Designing an antibody Fv against ZapA

Target, the gammaproteobacterial cell division protein ZapA: MSDSSMNVHVTIMDKDYQIACPPSEREALHRAAEELDDRMRVIRSSGNVIGLERIAVMTALNLCYELQQTKGHGQNSSKASTEALQRMMEKLGSALSED

Starting Fv: VH: EVQLQESGPSLVKPSQTLSLTCSVTGDSITRYRWSWIRKFPGNKLEYMGYIDDEGDTGYHPSLKSRISITRDTSKNQHYLQLSSVTTEDTATYYCANDRMEYWGEGTLVTVSA VL: DIVLTQSPATLSVTPGDSVSLSCRASQSVSDYLHWYQQKSHESPRLLIKYIDIRVSGIPSRFSGSGSGTDFTLSINSVETEDFGMYFCQQSKSSLVTFGGGTKLEIK

Structure prediction before any mutation:
Amino acid sequence: MSDSSMNVHVTIMDKDYQIACPPSEREALHRAAEELDDRMRVIRSSGNVIGLERIAVMTALNLCYELQQTKGHGQNSSKASTEALQRMMEKLGSALSED
Amino acid sequence: EVQLQESGPSLVKPSQTLSLTCSVTGDSITRYRWSWIRKFPGNKLEYMGYIDDEGDTGYHPSLKSRISITRDTSKNQHYLQLSSVTTEDTATYYCANDRMEYWGEGTLVTVSA
Amino acid sequence: DIVLTQSPATLSVTPGDSVSLSCRASQSVSDYLHWYQQKSHESPRLLIKYIDIRVSGIPSRFSGSGSGTDFTLSINSVETEDFGMYFCQQSKSSLVTFGGGTKLEIK
Repeated sequence: MSDSSMNVHVTIMDKDYQIACPPSEREALHRAAEELDDRMRVIRSSGNVIGLERIAVMTALNLCYELQQTKGHGQNSSKASTEALQRMMEKLGSALSED
Repeated sequence: EVQLQESGPSLVKPSQTLSLTCSVTGDSITRYRWSWIRKFPGNKLEYMGYIDDEGDTGYHPSLKSRISITRDTSKNQHYLQLSSVTTEDTATYYCANDRMEYWGEGTLVTVSA
Repeated sequence: DIVLTQSPATLSVTPGDSVSLSCRASQSVSDYLHWYQQKSHESPRLLIKYIDIRVSGIPSRFSGSGSGTDFTLSINSVETEDFGMYFCQQSKSSLVTFGGGTKLEIK
């Protein structure tokens, strides 16, 4: 029954991270890390984004966009919020690429 | 779904250069690291090296002087070159994606006079 | 260089038997230990990643365990399609290594 934290090692963009999590969450953490790594590599490969921080920010914005789509499934007001977020992500992407 | 296919000559003479192509469909080779692995007679696997999404490579130390992994992003292909081959380089050669979840079918290369 | 030592080299069993395959690492590989199956004339197939996480589509009779340097692949009630080679692989180093393999064959 005890689900005390353990240290789990995951790799994201070729860097090792040690993350405390309950043993019952270990599989979910590995799946999340692999998905994050995949998404960050898509961002790096699709443009001239420079630096791990900028890639992480763009990846996080994409995830926020997808989260809005999931919450907005079947609701009109959520659609408008999702489109606004998408427009902001395009503007931020352009600004980050120019640096 | 990512699919990989190896191609190239099945017979190479000693001292020549072995050249193989990995053709990738279902994803862009600029997104991930891609690997070459070989299996010797006797069922031993050897990781040969990789090319990453930025075009940088890493090679097994035992092969470093003879191996070259390159890519052509317009064709979505990676290439393996192994120079100065001997009969000990006879193996089935595979390419695989970065976490080695997807492998090609493999191609047997025999090095024989 | 991280050396993975697999034992036994060959394991002869009857379908229905339960078996355990060992992999020992020369130094800690943390969570970065994976298991592959390779049947005759097929490409390697990833079974288990990160010690004990079964890949989608892999039957539940396959399970992994261990930590640090000692790892086990277990097959509960071997089926006829399970015969073939089994390899462990570490990815703690960017230049990965494989174990020497265990051949699972019919008795």

The site spans a ZapA helix from Arg26 to Ser45 and a neighbouring strand and loop from Val8 to Asp16. Binder residues carry a VH or VL label and are numbered sequentially along each chain; unlabelled residues belong to ZapA. All structures and outcomes here are computed, not measured. Each candidate is built on the best design so far, called the reference.

Candidate 1. With VH R99Y and VL S30Y, the binder is predicted to bind ZapA far less avidly. In the reference, VH Arg99 in CDR-H3 forms salt bridges with Glu34, Asp37 and Asp38, while VL Ser30 rests against His9. Tyrosine cannot balance that acidic cluster, a plausible cause, but the candidate has no reliable pose to inspect.

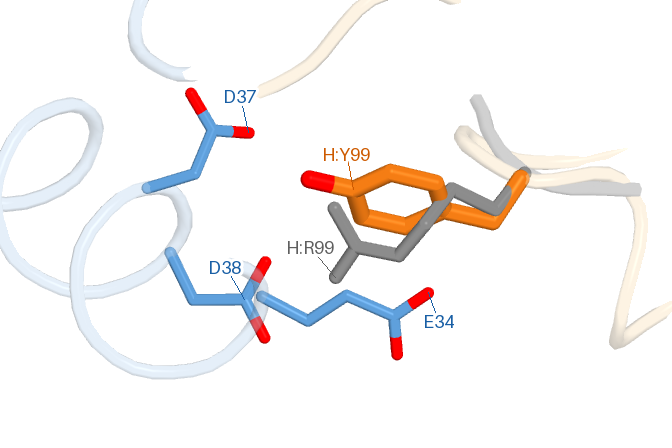
VH R99Y laid onto the reference pose near Glu34, Asp37 and Asp38, with the old side chain gray, the new one orange and target residues blue. Throughout, dashed lines are the polar contacts of just the one model drawn; the text counts only contacts that most of the models share.

Candidate 2. Grafting VH R31T and VL S94T onto the reference improves its predicted grip. VH Arg31 in CDR-H1 lies against Val42; threonine keeps that contact, adds Arg41 and hydrogen-bonds to Ser45. Removing a positive charge near Arg41 may also help. VL position 94 makes no lasting contact either way, though its contribution is not tested separately. Both replacements are carried forward.

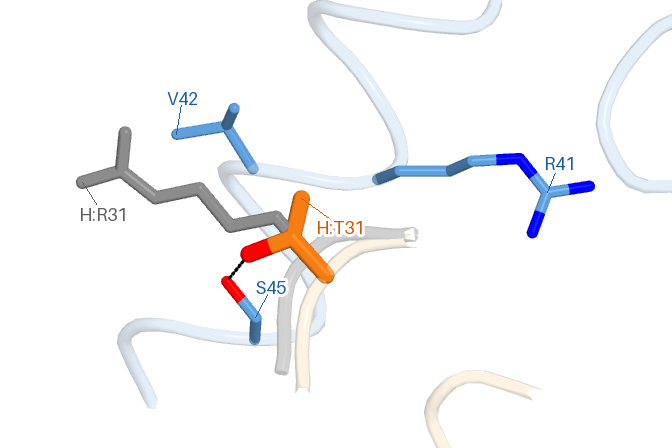
VH R31T with Arg41, Val42 and Ser45.

Candidate 3. The short version for VH R99S with VL R54W: much worse predicted binding. No dependable pose emerges. VL Arg54 only grazes ZapA's Arg31 in the reference, so suspicion falls on VH Ser99, which is too short and lacks the charge to reproduce arginine's salt bridges.

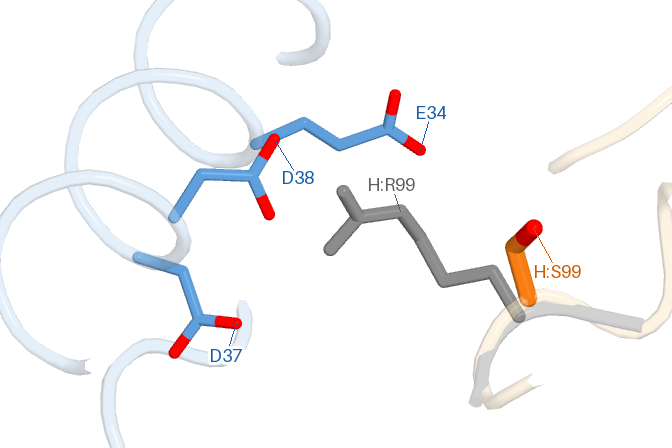
VH R99S laid onto the reference pose near Glu34, Asp37 and Asp38.

Candidate 4. The VL D31N, Y50S and I51V variant is expected to bind far more weakly than the reference. VL Asn31 keeps aspartate's hydrogen bond to the His9 backbone but loses the Arg26 salt bridge and the His30 contacts. VL Ser50 retains its backbone bond to Arg26 but gives up tyrosine's hold on His30 and Glu34. VL position 51 hardly touches ZapA, so the lost charge and ring are the likelier causes.

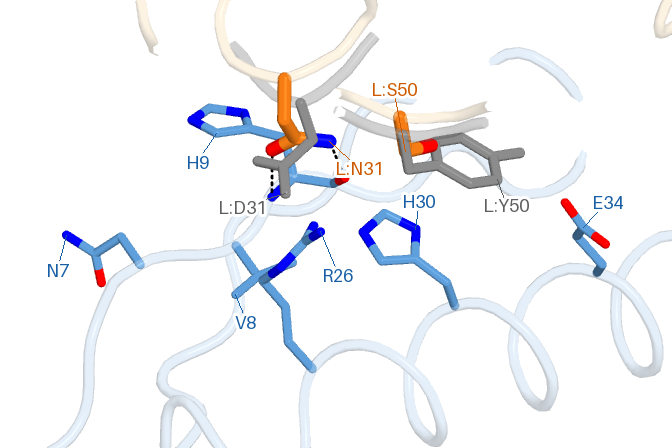
VL D31N and Y50S with His9, Arg26, His30 and Glu34.

Candidate 5. With VL Y50S and I51L, the binder is predicted to bind less avidly. VL Leu51 now presses against Arg26 and VL Ser50 still touches His30, but tyrosine's packing and hydrogen bond with Glu34 are gone. VH Arg99 also loses its Glu34 salt bridge, as it does in candidate 4, suggesting that the ring helps organize this patch.

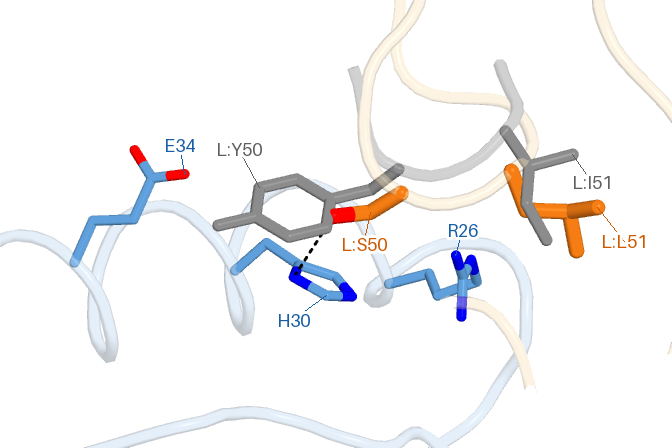
VL Y50S and I51L with Arg26, His30 and Glu34.

Candidate 6. Grafting VL S30A, Y32V and I51L onto the reference loosens its modelled grip. VL Tyr32 in CDR-L1 lies along His9, Val10 and Thr11, hydrogen-bonding to the strand and to Asp16; valine reaches only His9. VL Ala30 merely brushes His9, as VL Leu51 does Arg26. Smaller side chains seem to leave the strand poorly covered.

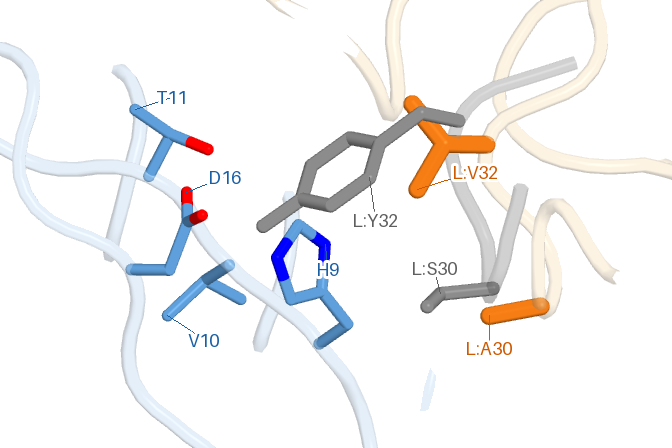
VL Y32V and S30A with His9, Val10, Thr11 and Asp16.

Candidate 7. The short version for VH T31D with VL R54W: much worse computed binding. VH Asp31 keeps threonine's contacts with Val42 and Ser45, but both it and VH Tyr32 lose their packing on Arg41. VL Trp54 stays as peripheral as the arginine it replaces, and VH Glu54 gains a salt bridge to Arg44. These modest changes do not explain so large a drop.

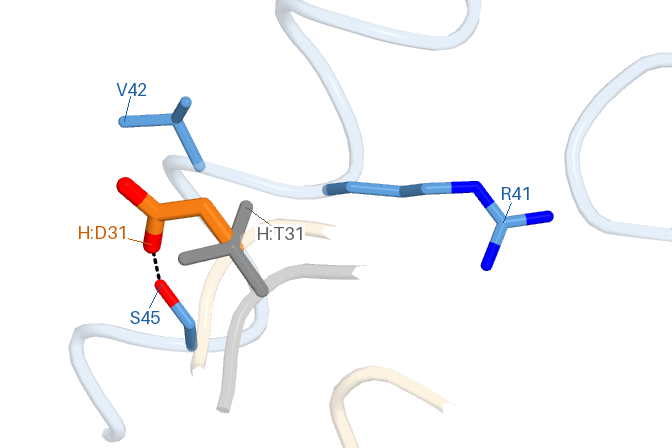
VH T31D with Arg41, Val42 and Ser45.

Candidate 8. The VH Y32N and VL K49R variant is expected to show weaker binding than the reference. At framework position VL 49, arginine preserves lysine's salt bridge to Glu34. VH Asn32, however, loses tyrosine's packing against Asp38 and Arg41 and finds no steady partner. Losing that broad ring surface is the more probable cost.

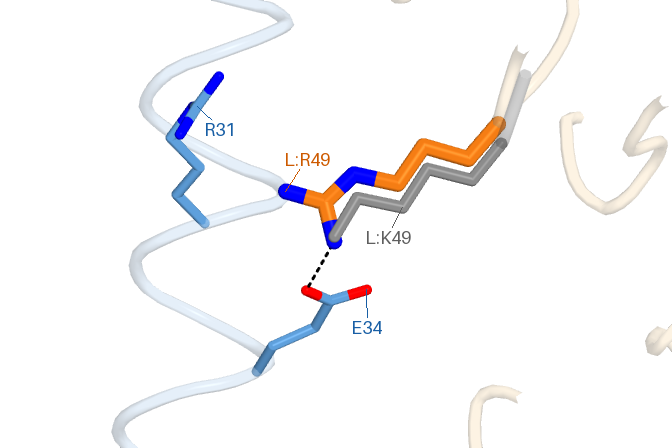
VL K49R with Arg31 and Glu34.

Candidate 9. With VH T31E and VL Y32L, the binder is predicted to bind far less avidly. The first replacement puts a longer, charged side chain where threonine meets Val42, and the second removes the ring and hydroxyl facing the strand. Without a trustworthy pose, the contacts cannot say which matters more.

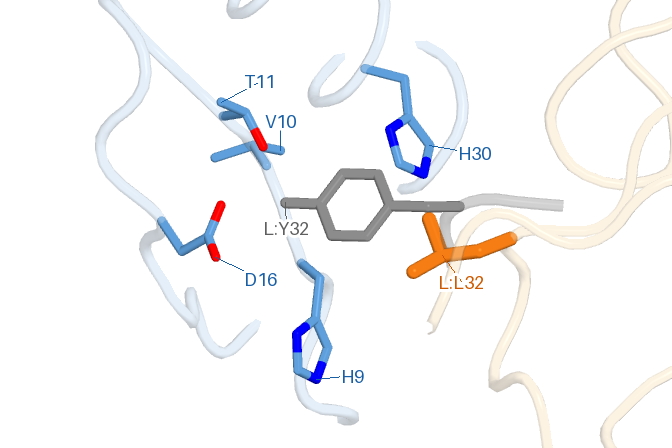
VL Y32L with His9, Val10, Thr11 and Asp16.

Candidate 10. Grafting VH D53E and D98H onto the reference improves its predicted grip. In CDR-H2, VH Glu53 keeps aspartate's salt bridges to Arg41 and Arg44, and its longer side chain also packs against Arg44, though it approaches the like-charged Asp14. VH His98 touches ZapA only lightly but removes a negative charge beside Asp37. Better packing and less repulsion may both contribute, and the pair enters the reference.

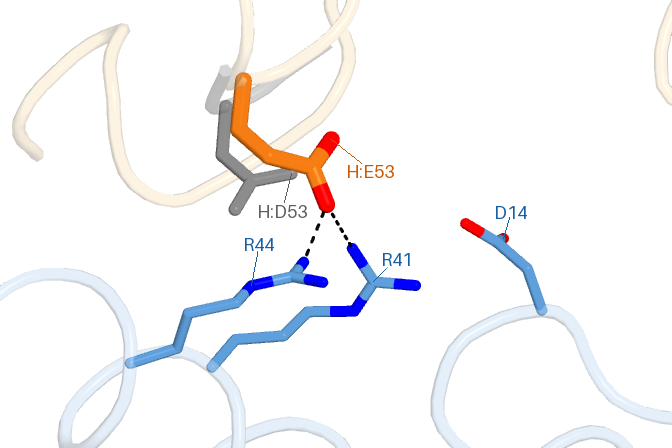
VH D53E with Asp14, Arg41 and Arg44.

Candidate 11. The short version for VH T31N with R99K: much worse predicted binding. No reliable pose is found. VH Thr31 packs against Arg41, Val42 and Ser45 in the reference, so its loss may matter. Lysine keeps the positive charge at VH 99, but its single amino group may not bridge the acidic cluster as arginine's broad guanidinium does.

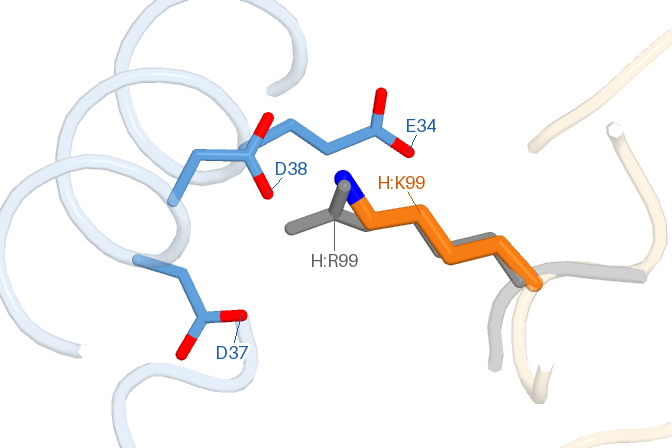
VH R99K laid onto the reference pose near Glu34, Asp37 and Asp38.

Candidate 12. The variant with VH R33S, VH E53D and VL Y32S is expected to bind far more weakly than the reference. VH Ser33 forfeits arginine's salt bridge to Asp14. VH Asp53 still pairs with Arg41 and Arg44 but no longer packs on the latter. VL Ser32 loses all of tyrosine's hold on the strand. The losses probably add up across both chains.

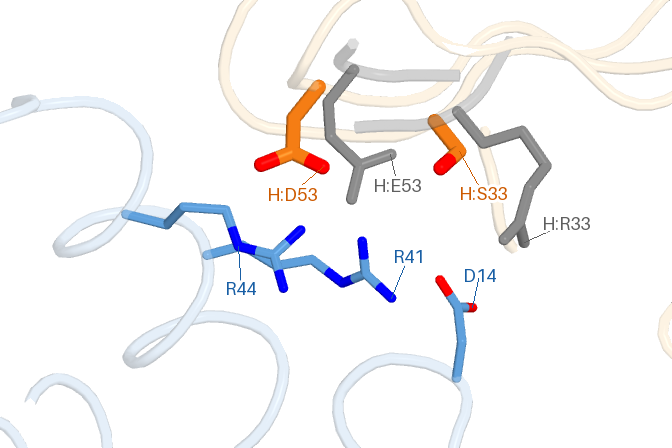
VH E53D and R33S with Asp14, Arg41 and Arg44.

Candidate 13. With VL D31Y and R54Y, the binder is predicted to bind far less avidly. VL Tyr31 trades aspartate's links to Arg26 and His30 for packing on His9 and a hydrogen bond to the Asn7 backbone. Its neighbours VL Ser30 and VL Tyr32 lose strand contacts, while VL Tyr54 remains marginal. Together with candidate 4, this suggests that VL 31 suits a small acidic residue.

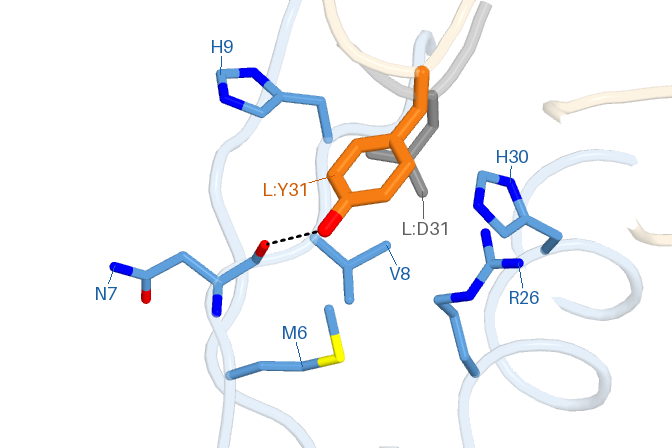
VL D31Y with Asn7, His9, Arg26 and His30.

Candidate 14. Grafting VH R99T and VL Y32F onto the reference greatly loosens its modelled grip. VH Thr99 makes no lasting contact, abandoning the salt bridges to Glu34, Asp37 and Asp38. VL Phe32 lacks tyrosine's hydrogen bonds but still lies along His9, Val10 and Thr11. The missing arginine looks like the larger loss.

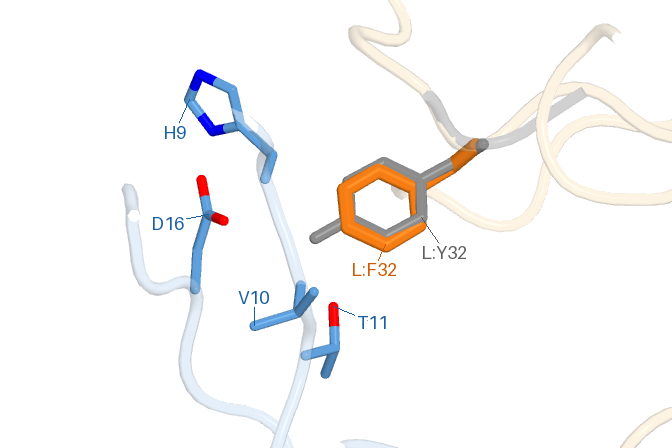
VL Y32F with His9, Val10, Thr11 and Asp16.

Candidate 15. The short version for VH R33W with R99Q: worse computed binding. The pose shifts. VH Gln99 leaves the acidic cluster to touch Thr11 and hydrogen-bond to Asp14, while VH Trp33 replaces the Asp14 salt bridge with packing and a backbone hydrogen bond. VH Glu53 loses its bridges to Arg41 and Arg44. The new contacts apparently do not repay the lost charge pairs.

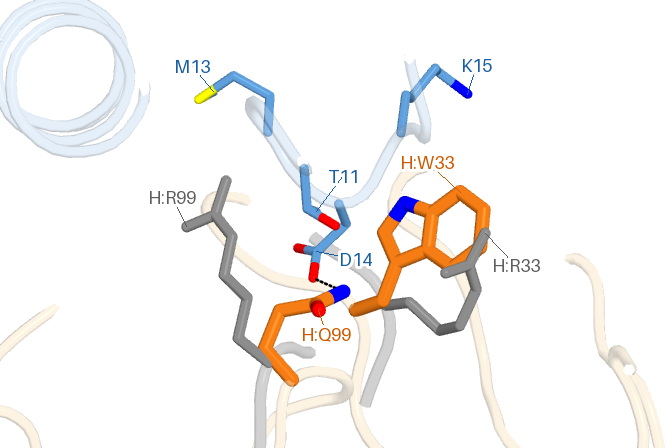
VH R99Q and R33W with Thr11, Met13, Asp14 and Lys15, the reference binder laid onto the new pose.

Candidate 16. The variant with VH E54I, VL S30Y and VL Y32F is expected to bind more strongly than the reference. VH Ile54 packs against Arg44, where glutamate has no steady contact, and VH Asp52 gains a salt bridge to that arginine. VL Tyr30 takes serine's place against His9, and VL Phe32 keeps His9 and Val10 covered without tyrosine's hydrogen bonds. Added nonpolar packing may explain the gain. All three replacements are kept, and the two in VL are evidently tolerable despite their part in candidates 1 and 14.

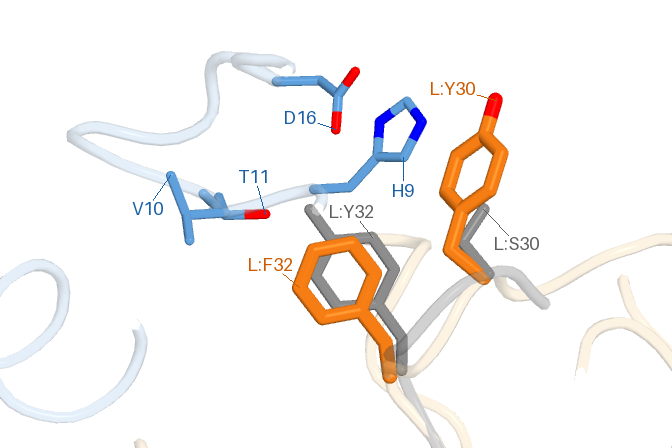
VL Y32F and S30Y with His9, Val10, Thr11 and Asp16.

Candidate 16 is the best design overall, with a confidently modelled interface and far better predicted binding than the start. It carries VH R31T, D53E, E54I and D98H, and VL S30Y, Y32F and S94T.

Final Fv: VH: EVQLQESGPSLVKPSQTLSLTCSVTGDSITTYRWSWIRKFPGNKLEYMGYIDEIGDTGYHPSLKSRISITRDTSKNQHYLQLSSVTTEDTATYYCANHRMEYWGEGTLVTVSA VL: DIVLTQSPATLSVTPGDSVSLSCRASQSVYDFLHWYQQKSHESPRLLIKYIDIRVSGIPSRFSGSGSGTDFTLSINSVETEDFGMYFCQQSKSTLVTFGGGTKLEIK

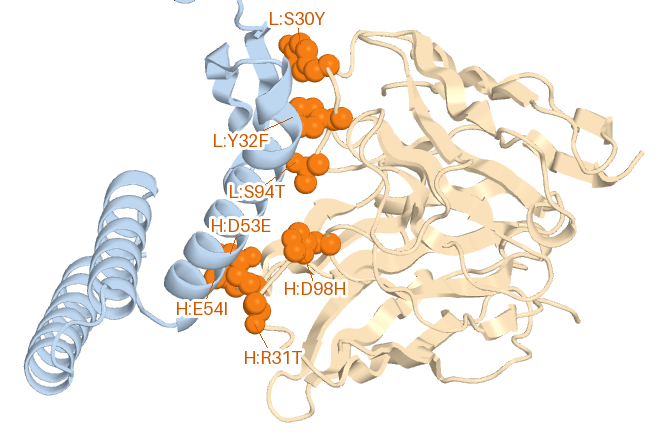
The final complex, with ZapA pale blue, the binder pale orange and side chains that differ from the start as orange spheres.

What does ZapA want from a binder? Since every candidate combines replacements, preferences at single positions are inferences. The predictions favor matching the charges along the helix: arginine at VH 99 for Glu34, Asp37 and Asp38, a positive residue at VL 49 for Glu34, acids at VH 52 and 53 for Arg41 and Arg44, and aspartates at VL 31 and 52 for Arg26. VH Arg33 supplies a partner for Asp14 in the loop.

Around these pairs, the predictions favor aromatic rings: VL Tyr50 against His30 and Glu34, VH Tyr32 against Asp38, and tyrosine or phenylalanine at VL 32 along the strand. They also support threonine at VH 31, isoleucine at VH 54 and tyrosine at VL 30. They argue against any tested substitute for VH Arg99, even lysine, against shrinking the rings or removing the charge at VL 31, and against an acid at VH 31 or beside Asp37 at VH 98.